# Reading the interface of a minibinder for a META domain protein

The target was a META domain protein from the Terrabacteria group: MGRSGKKAVATVAVVAAVSMTATACQAKPAAEIVGKQWQITAIFDDPNLPHGVPDGTQAPTITLGQTTYTFADSCGNGSGSLQWKGEAVEFGAPEQTRSLDCSDQAQTYSERFHKIVAGEFTYKQDNNGLRMREMKDTKPGEDRRGWTATTSGYTEGR

The starting design was a 91-residue minibinder: QKLIYELKVKMNQDEIADLFIYLFQNIKGKKTPDGYIYFYFKKKGDIYQIEFYYKGKITKKSKKKFKKQMKKVFKYLKKKGLKPKFFKIEQ

Structure prediction before any mutation:
Amino acid sequence: MGRSGKKAVATVAVVAAVSMTATACQAKPAAEIVGKQWQITAIFDDPNLPHGVPDGTQAPTITLGQTTYTFADSCGNGSGSLQWKGEAVEFGAPEQTRSLDCSDQAQTYSERFHKIVAGEFTYKQDNNGLRMREMKDTKPGEDRRGWTATTSGYTEGR
Amino acid sequence: QKLIYELKVKMNQDEIADLFIYLFQNIKGKKTPDGYIYFYFKKKGDIYQIEFYYKGKITKKSKKKFKKQMKKVFKYLKKKGLKPKFFKIEQ
């Protein structure tokens, strides 16, 4: 896999000749990821200063399916669309289906989560940890926005 | 009265991401009698400054447990090849 740090946007135009066919990648996520409840450990909406779960609040959780994800935190729960694209995954915008009263700190973190979760991400999973890195155009070597999660953490009660 | 440890360590984004996962798996919510440990991040350049503090009843037992948990974090970072510096903060 070569480096794509070159700012030569023109190479993108050559790819446009490919057809409409499987815009959906046929990649299937690893069994270690799908169907598990992932507990958010950090949000990198500032790639240089991650935000951990606020004290006294429940970590957001997200469960990744084949075509949908669901999420929950102390401020409610919801769902969104999901499309696996081989080494990447695209999250549709979250749709809140239930809202609960929650602390200002929890609300702020919930909003942070809602803003970061939508978009296209590369993922890496190991040791019950999961990391999502946003695939937006960035300079080569630049840290990216995203989030991290685990299946084996303990969350503080409300 | 507060129980606080301050950690300073140079980390890249992957290392701090792994640390967050480690902390949730091993520190936050682990057997802390009558309380729990939580942390707050600051960054200056590539140095992360992390304050760990104990929330709960402060006793001789909880002080000892908190110190033991901080030693675990130190060992983890050392095992990763990092160079953490820990400071106990008096209130």

The site combined target strands, bearing A42, F44, R131 and T148, with a loop running through N48, P50 and D55. The binder laid its first helix across the strands and reached the loop with both that helix and its own sheet.

All structures and binding effects described here were computed, and none was measured. Each mutant was made from, and compared with, the best design so far, called the incumbent.

## 1. D14E

With D14E, the design was expected to bind about as well as before. Helix residue D14 had formed a salt bridge with target R131, and the longer glutamate paired with target R133 instead. One ion pair apparently substituted for another, and the replacement was not kept.

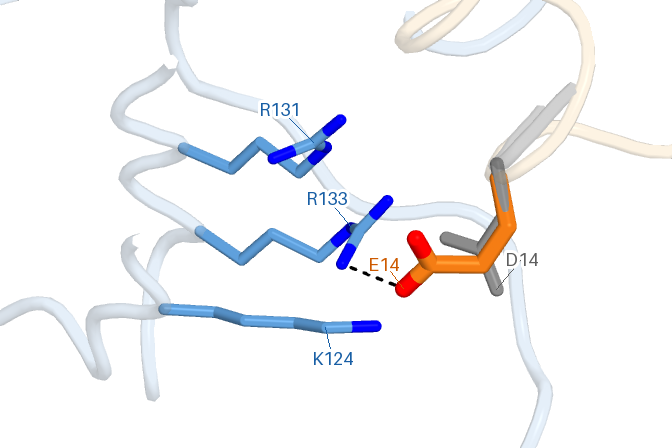
D14E beside target K124, R131 and R133, with the old side chain gray, the new one orange and target residues blue. Here and below, any dashes link polar atoms that lie close in one sampled model; the text counts only contacts that most of the models share.

## 2. K28R

K28R was expected to make a stronger binder. In the loop after the helix, lysine had only grazed target V53 and P54. Arginine hydrogen-bonded to their backbones, rested against V53 and formed a salt bridge with target E156. Its guanidinium group can donate hydrogen bonds over a broad front, which probably suited this loop. The mutant became the incumbent.

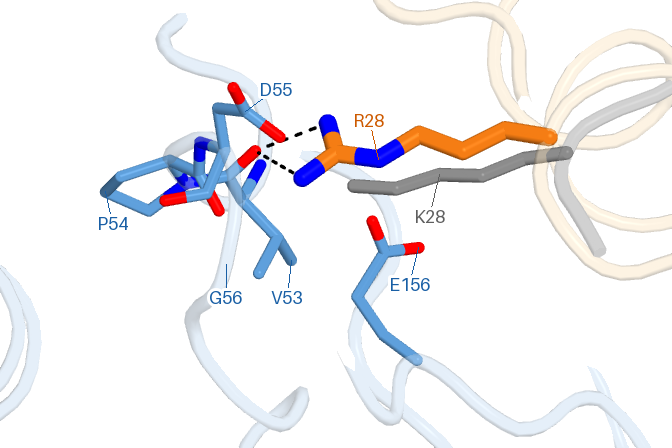
K28R near target V53, P54 and E156.

## 3. D14E, A17E and I27V

Together, D14E, A17E and I27V gave what was expected to be a stronger binder, and all were carried forward. Like the alanine before it, E17 lay against target F44, but it also reached target T148 and formed a salt bridge with R133. E14 moved from the target's arginines to its K124, while binder D18 paired with target R131. Position 27 made no lasting contact. Matching acids to this basic patch plausibly helped, though no replacement was isolated as the cause.

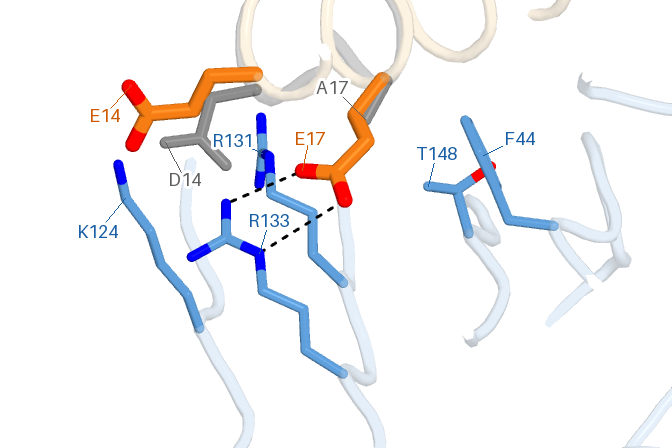
A17E and D14E with target F44, K124, R131 and R133.

## 4. F20W, R28Q and K31Q

The mutant carrying F20W, R28Q and K31Q was expected to be a weaker binder and was discarded. In the helix, tryptophan retained phenylalanine's contacts with target A42 and G52 but lost P50. Q28 gave up arginine's backbone hydrogen bonds and salt bridge, while position 31 stayed off the interface. Either loss could have contributed.

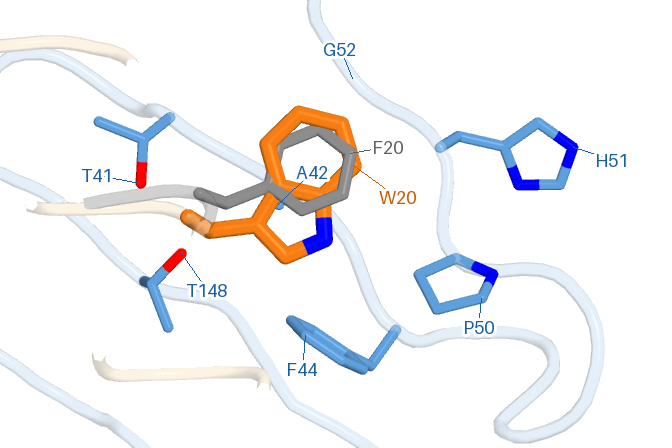
F20W among target A42, P50 and G52.

## 5. E14F

Expected binding hardly moved with E14F, so the incumbent stood. The salt bridge to target K124 gave way to a ring lying against target R133. Aromatic rings can sit favorably beside arginine, and position 14 evidently did not require a charge.

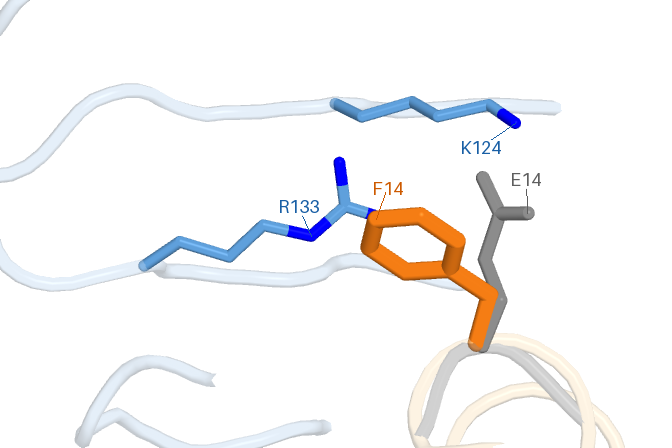
E14F near target K124 and R133.

## 6. F20M and F41V

Combining F20M with F41V produced a new incumbent, expected to be a stronger binder. The flexible methionine still touched target A42 and P50, though no longer G52. On the binder's third strand, valine touched target P50 as phenylalanine had. Smaller hydrophobic groups may have fitted around this proline more easily, but the contacts did not explain the gain.

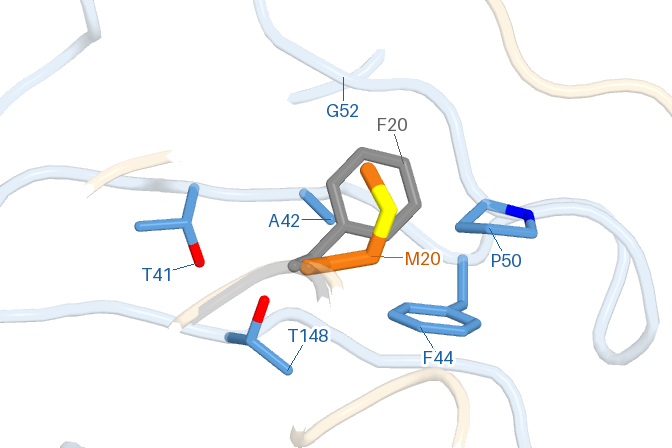
F20M with target A42, P50 and G52.

## 7. M20F

The reversal M20F left expected binding essentially unchanged and was not adopted. Phenylalanine added target F44 and G52 to methionine's contacts, while binder I16 lost touch with target P50. Since either side chain served here, the preceding gain more likely came from F41V.

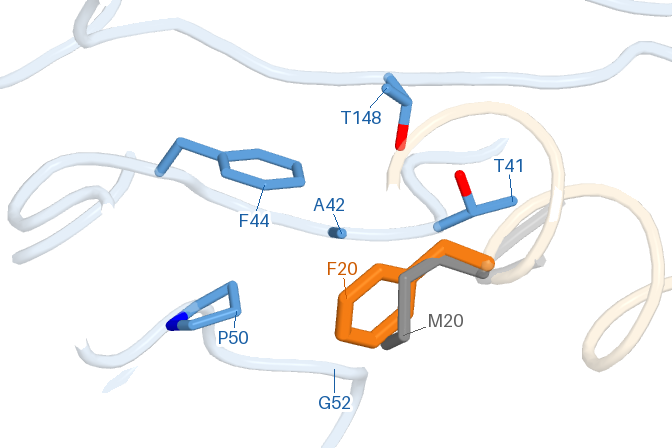
M20F with target A42, F44, P50 and G52.

## 8. M20F and Y38A

Pairing M20F with Y38A was expected to yield a weaker binder, and the incumbent remained. Position 20 kept its contacts. Y38, on the third strand, had covered target P54 and D55, whereas alanine reached only D55. Binder F24 also lost target Q39, A59 and T150. Because M20F alone had been neutral, removing the tyrosine was the likely cause, perhaps by letting the binder shift.

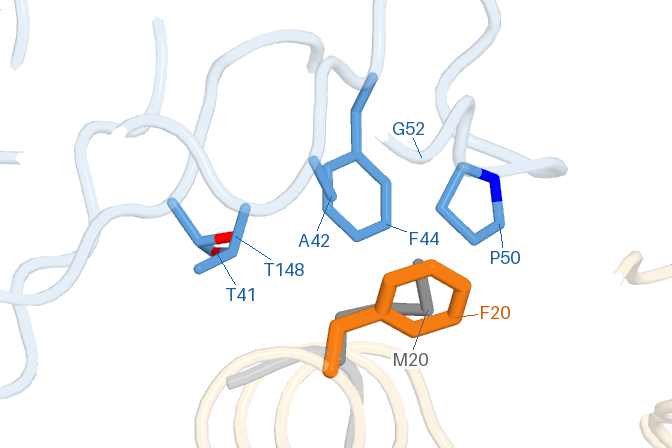
M20F beside target A42 and P50.

## 9. Q13N, I21E and Y38S

A much weaker binder was expected from Q13N, I21E and Y38S, which were dropped. The mutant could not be placed reliably on the target, so only the old contacts offered clues. Q13 had hydrogen-bonded to the backbone of target R144, I21 had nestled against target G129, R131 and T148, and Y38 had covered the target loop. Shortened reach, a buried charge or the missing ring could each have mattered.

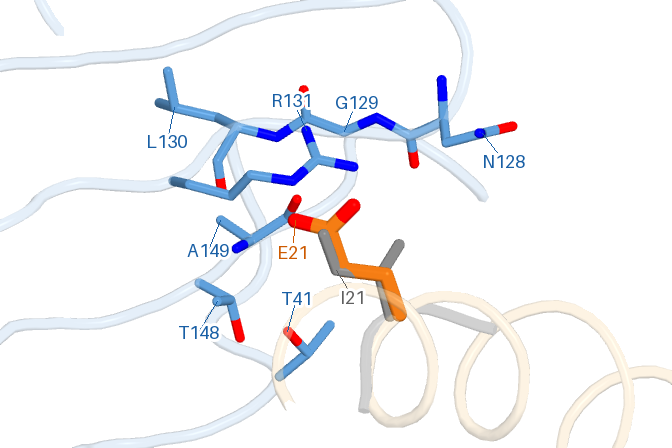
I21E laid onto the earlier design's pose, near target G129, R131 and T148.

## 10. E17K, M20L, R28K and Y48W

The set E17K, M20L, R28K and Y48W was expected to make a far weaker binder and was rejected. Its position on the target was uncertain. E17K put a positive charge where an acid had paired with target R133, and R28K undid an earlier gain. The other replacements altered residues touching target P50, including Y48 on the fourth strand, whose hydrogen bond to the target N48 backbone tryptophan might not reproduce. Their effects could not be separated.

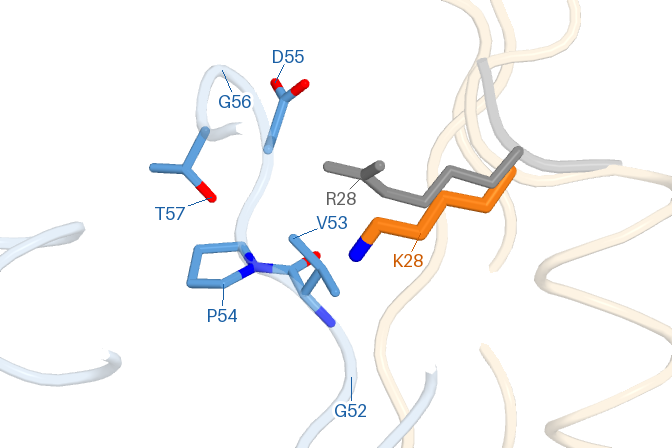
R28K laid onto the earlier design's pose, near target V53, P54 and T57.

## 11. F24A and K43R

With F24A and K43R, the mutant was expected to bind comparably to the incumbent, which stayed. Alanine in the helix lost target Q39, A59 and T150, kept T41, and gained a backbone hydrogen bond with Y154. On the third strand, lysine had merely touched target N48, while arginine hydrogen-bonded to its side chain and backbone. Gains and losses may have cancelled.

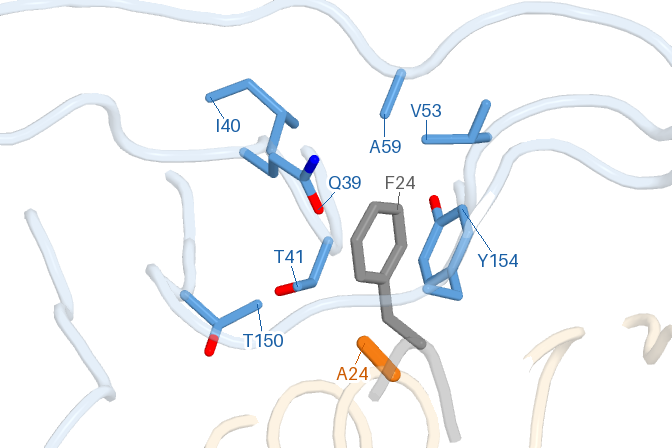
F24A with target Q39, T41, A59, T150 and Y154.

## 12. Y36F, Y40V, K43R and I89A

Y36F, Y40V, K43R and I89A gave a mutant expected to be a stronger binder, and it became the incumbent. R43 again hydrogen-bonded to target N48, this time with binder F24 intact. F36 lost tyrosine's contact with target D55, but binder Y53 gained a hydrogen bond to that aspartate. Strand positions 40 and 89 lay off the interface. R43 was a plausible contributor, though it was never tested alone.

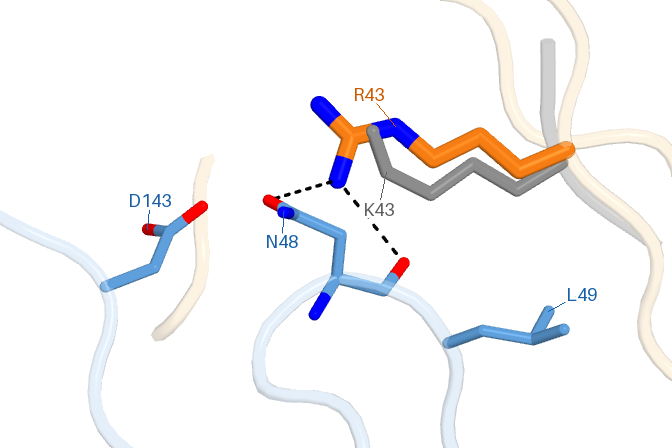
K43R beside target N48 and L49.

## 13. F24A and F36Y

Introducing F24A with F36Y was expected to give a weaker binder, so neither was kept. Y36 regained its hydrogen bond to target D55 as binder Y53 lost its own. Of the broad surface under F24, including target Q39, V53, A59 and T150, alanine retained only T41 and Y154. The ring probably mattered, its earlier removal perhaps having been offset by K43R, but F36Y could have shared the cost.

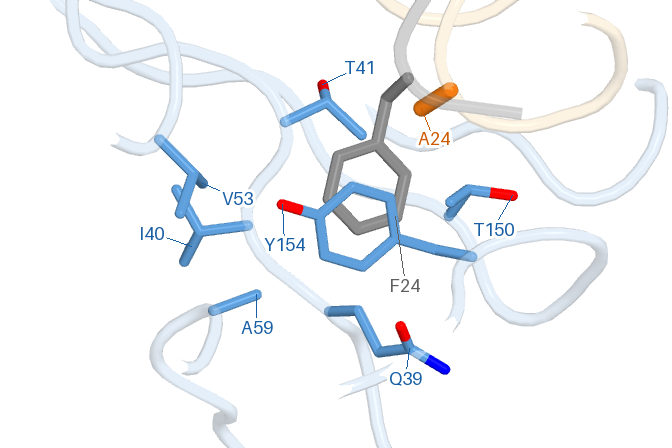
F24A with target Q39, T41, V53, A59, T150 and Y154.

## 14. E17Y, D18A, F39L and K42S

After E17Y, D18A, F39L and K42S, the design was expected to be a much weaker binder and was set aside. Y17 covered much the same surface as glutamate but could not form its salt bridge with target R133. A18 likewise lost the bridge to target R131, which binder E14 picked up. Strand positions 39 and 42 had little or no target contact. Removing neighboring acids seemed the likeliest cause, although effects on the binder's fold remained possible.

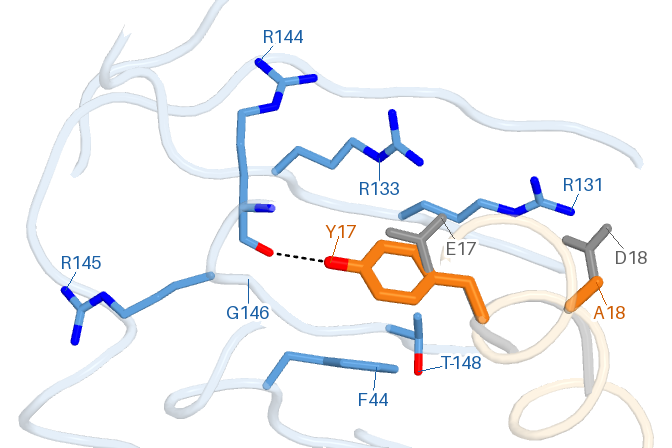
E17Y and D18A with target F44, R131, R133 and T148.

## 15. M20S, R28Q, F36E and K55R

A far weaker binder was expected with M20S, R28Q, F36E and K55R, and the incumbent held. Small, polar S20 only brushed the surface that methionine had reached. Q28 kept a hydrogen bond to the target V53 backbone but lost those to P54 and T57. E36 brought a like charge near target D55. On the fourth strand, R55 gained a salt bridge with that aspartate, apparently too little to compensate.

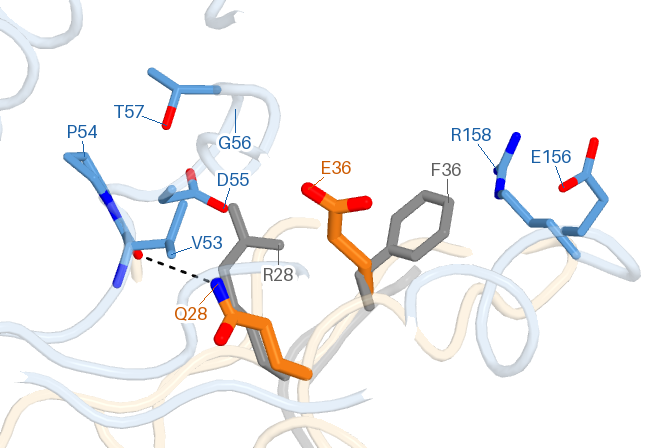
R28Q and F36E near target V53, P54, D55 and T57.

## The resulting design

The best design overall was mutant 12: QKLIYELKVKMNQEEIEDLMIYLFQNVRGKKTPDGFIYFVVKRKGDIYQIEFYYKGKITKKSKKKFKKQMKKVFKYLKKKGLKPKFFKAEQ

It carried D14E, A17E, F20M, I27V, K28R, Y36F, Y40V, F41V, K43R and I89A. Its interface was modelled with confidence, and it was expected to be a much stronger binder than the starting design.

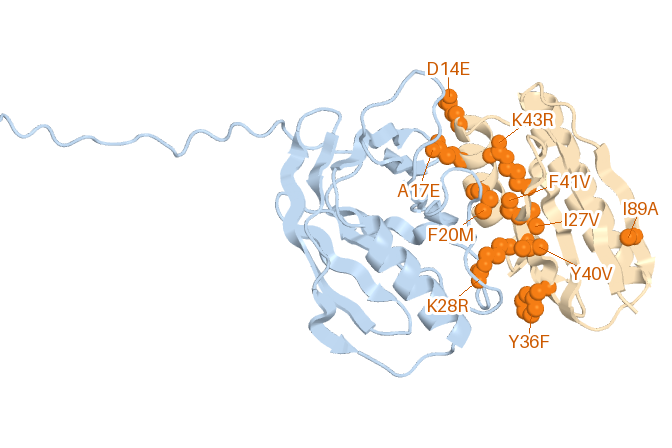
The final complex, with the target pale blue, the binder pale orange and side chains that differ from the start shown as orange spheres.

## What this target wants

Along the binder's helix, the predictions favored acids at 17 and 18 facing target R133 and R131, while position 14 was tolerant. Beside them, they favored hydrophobic coverage from I21, a methionine or phenylalanine at 20, and probably phenylalanine at 24.

Against the target loop, they favored arginine at 28 to engage the backbone, tyrosine at 38 beside D55, and probably valine at 41 near P50 and arginine at 43 for N48. Binder Q13 and Y48 supplied further backbone hydrogen bonds.

The predictions disfavored lysine or glutamine at 28 and small residues at 38. On evidence from combined replacements only, they also argued against removing the acids at 17 and 18, putting polar or charged groups at 20 and 21, and placing an acid next to target D55.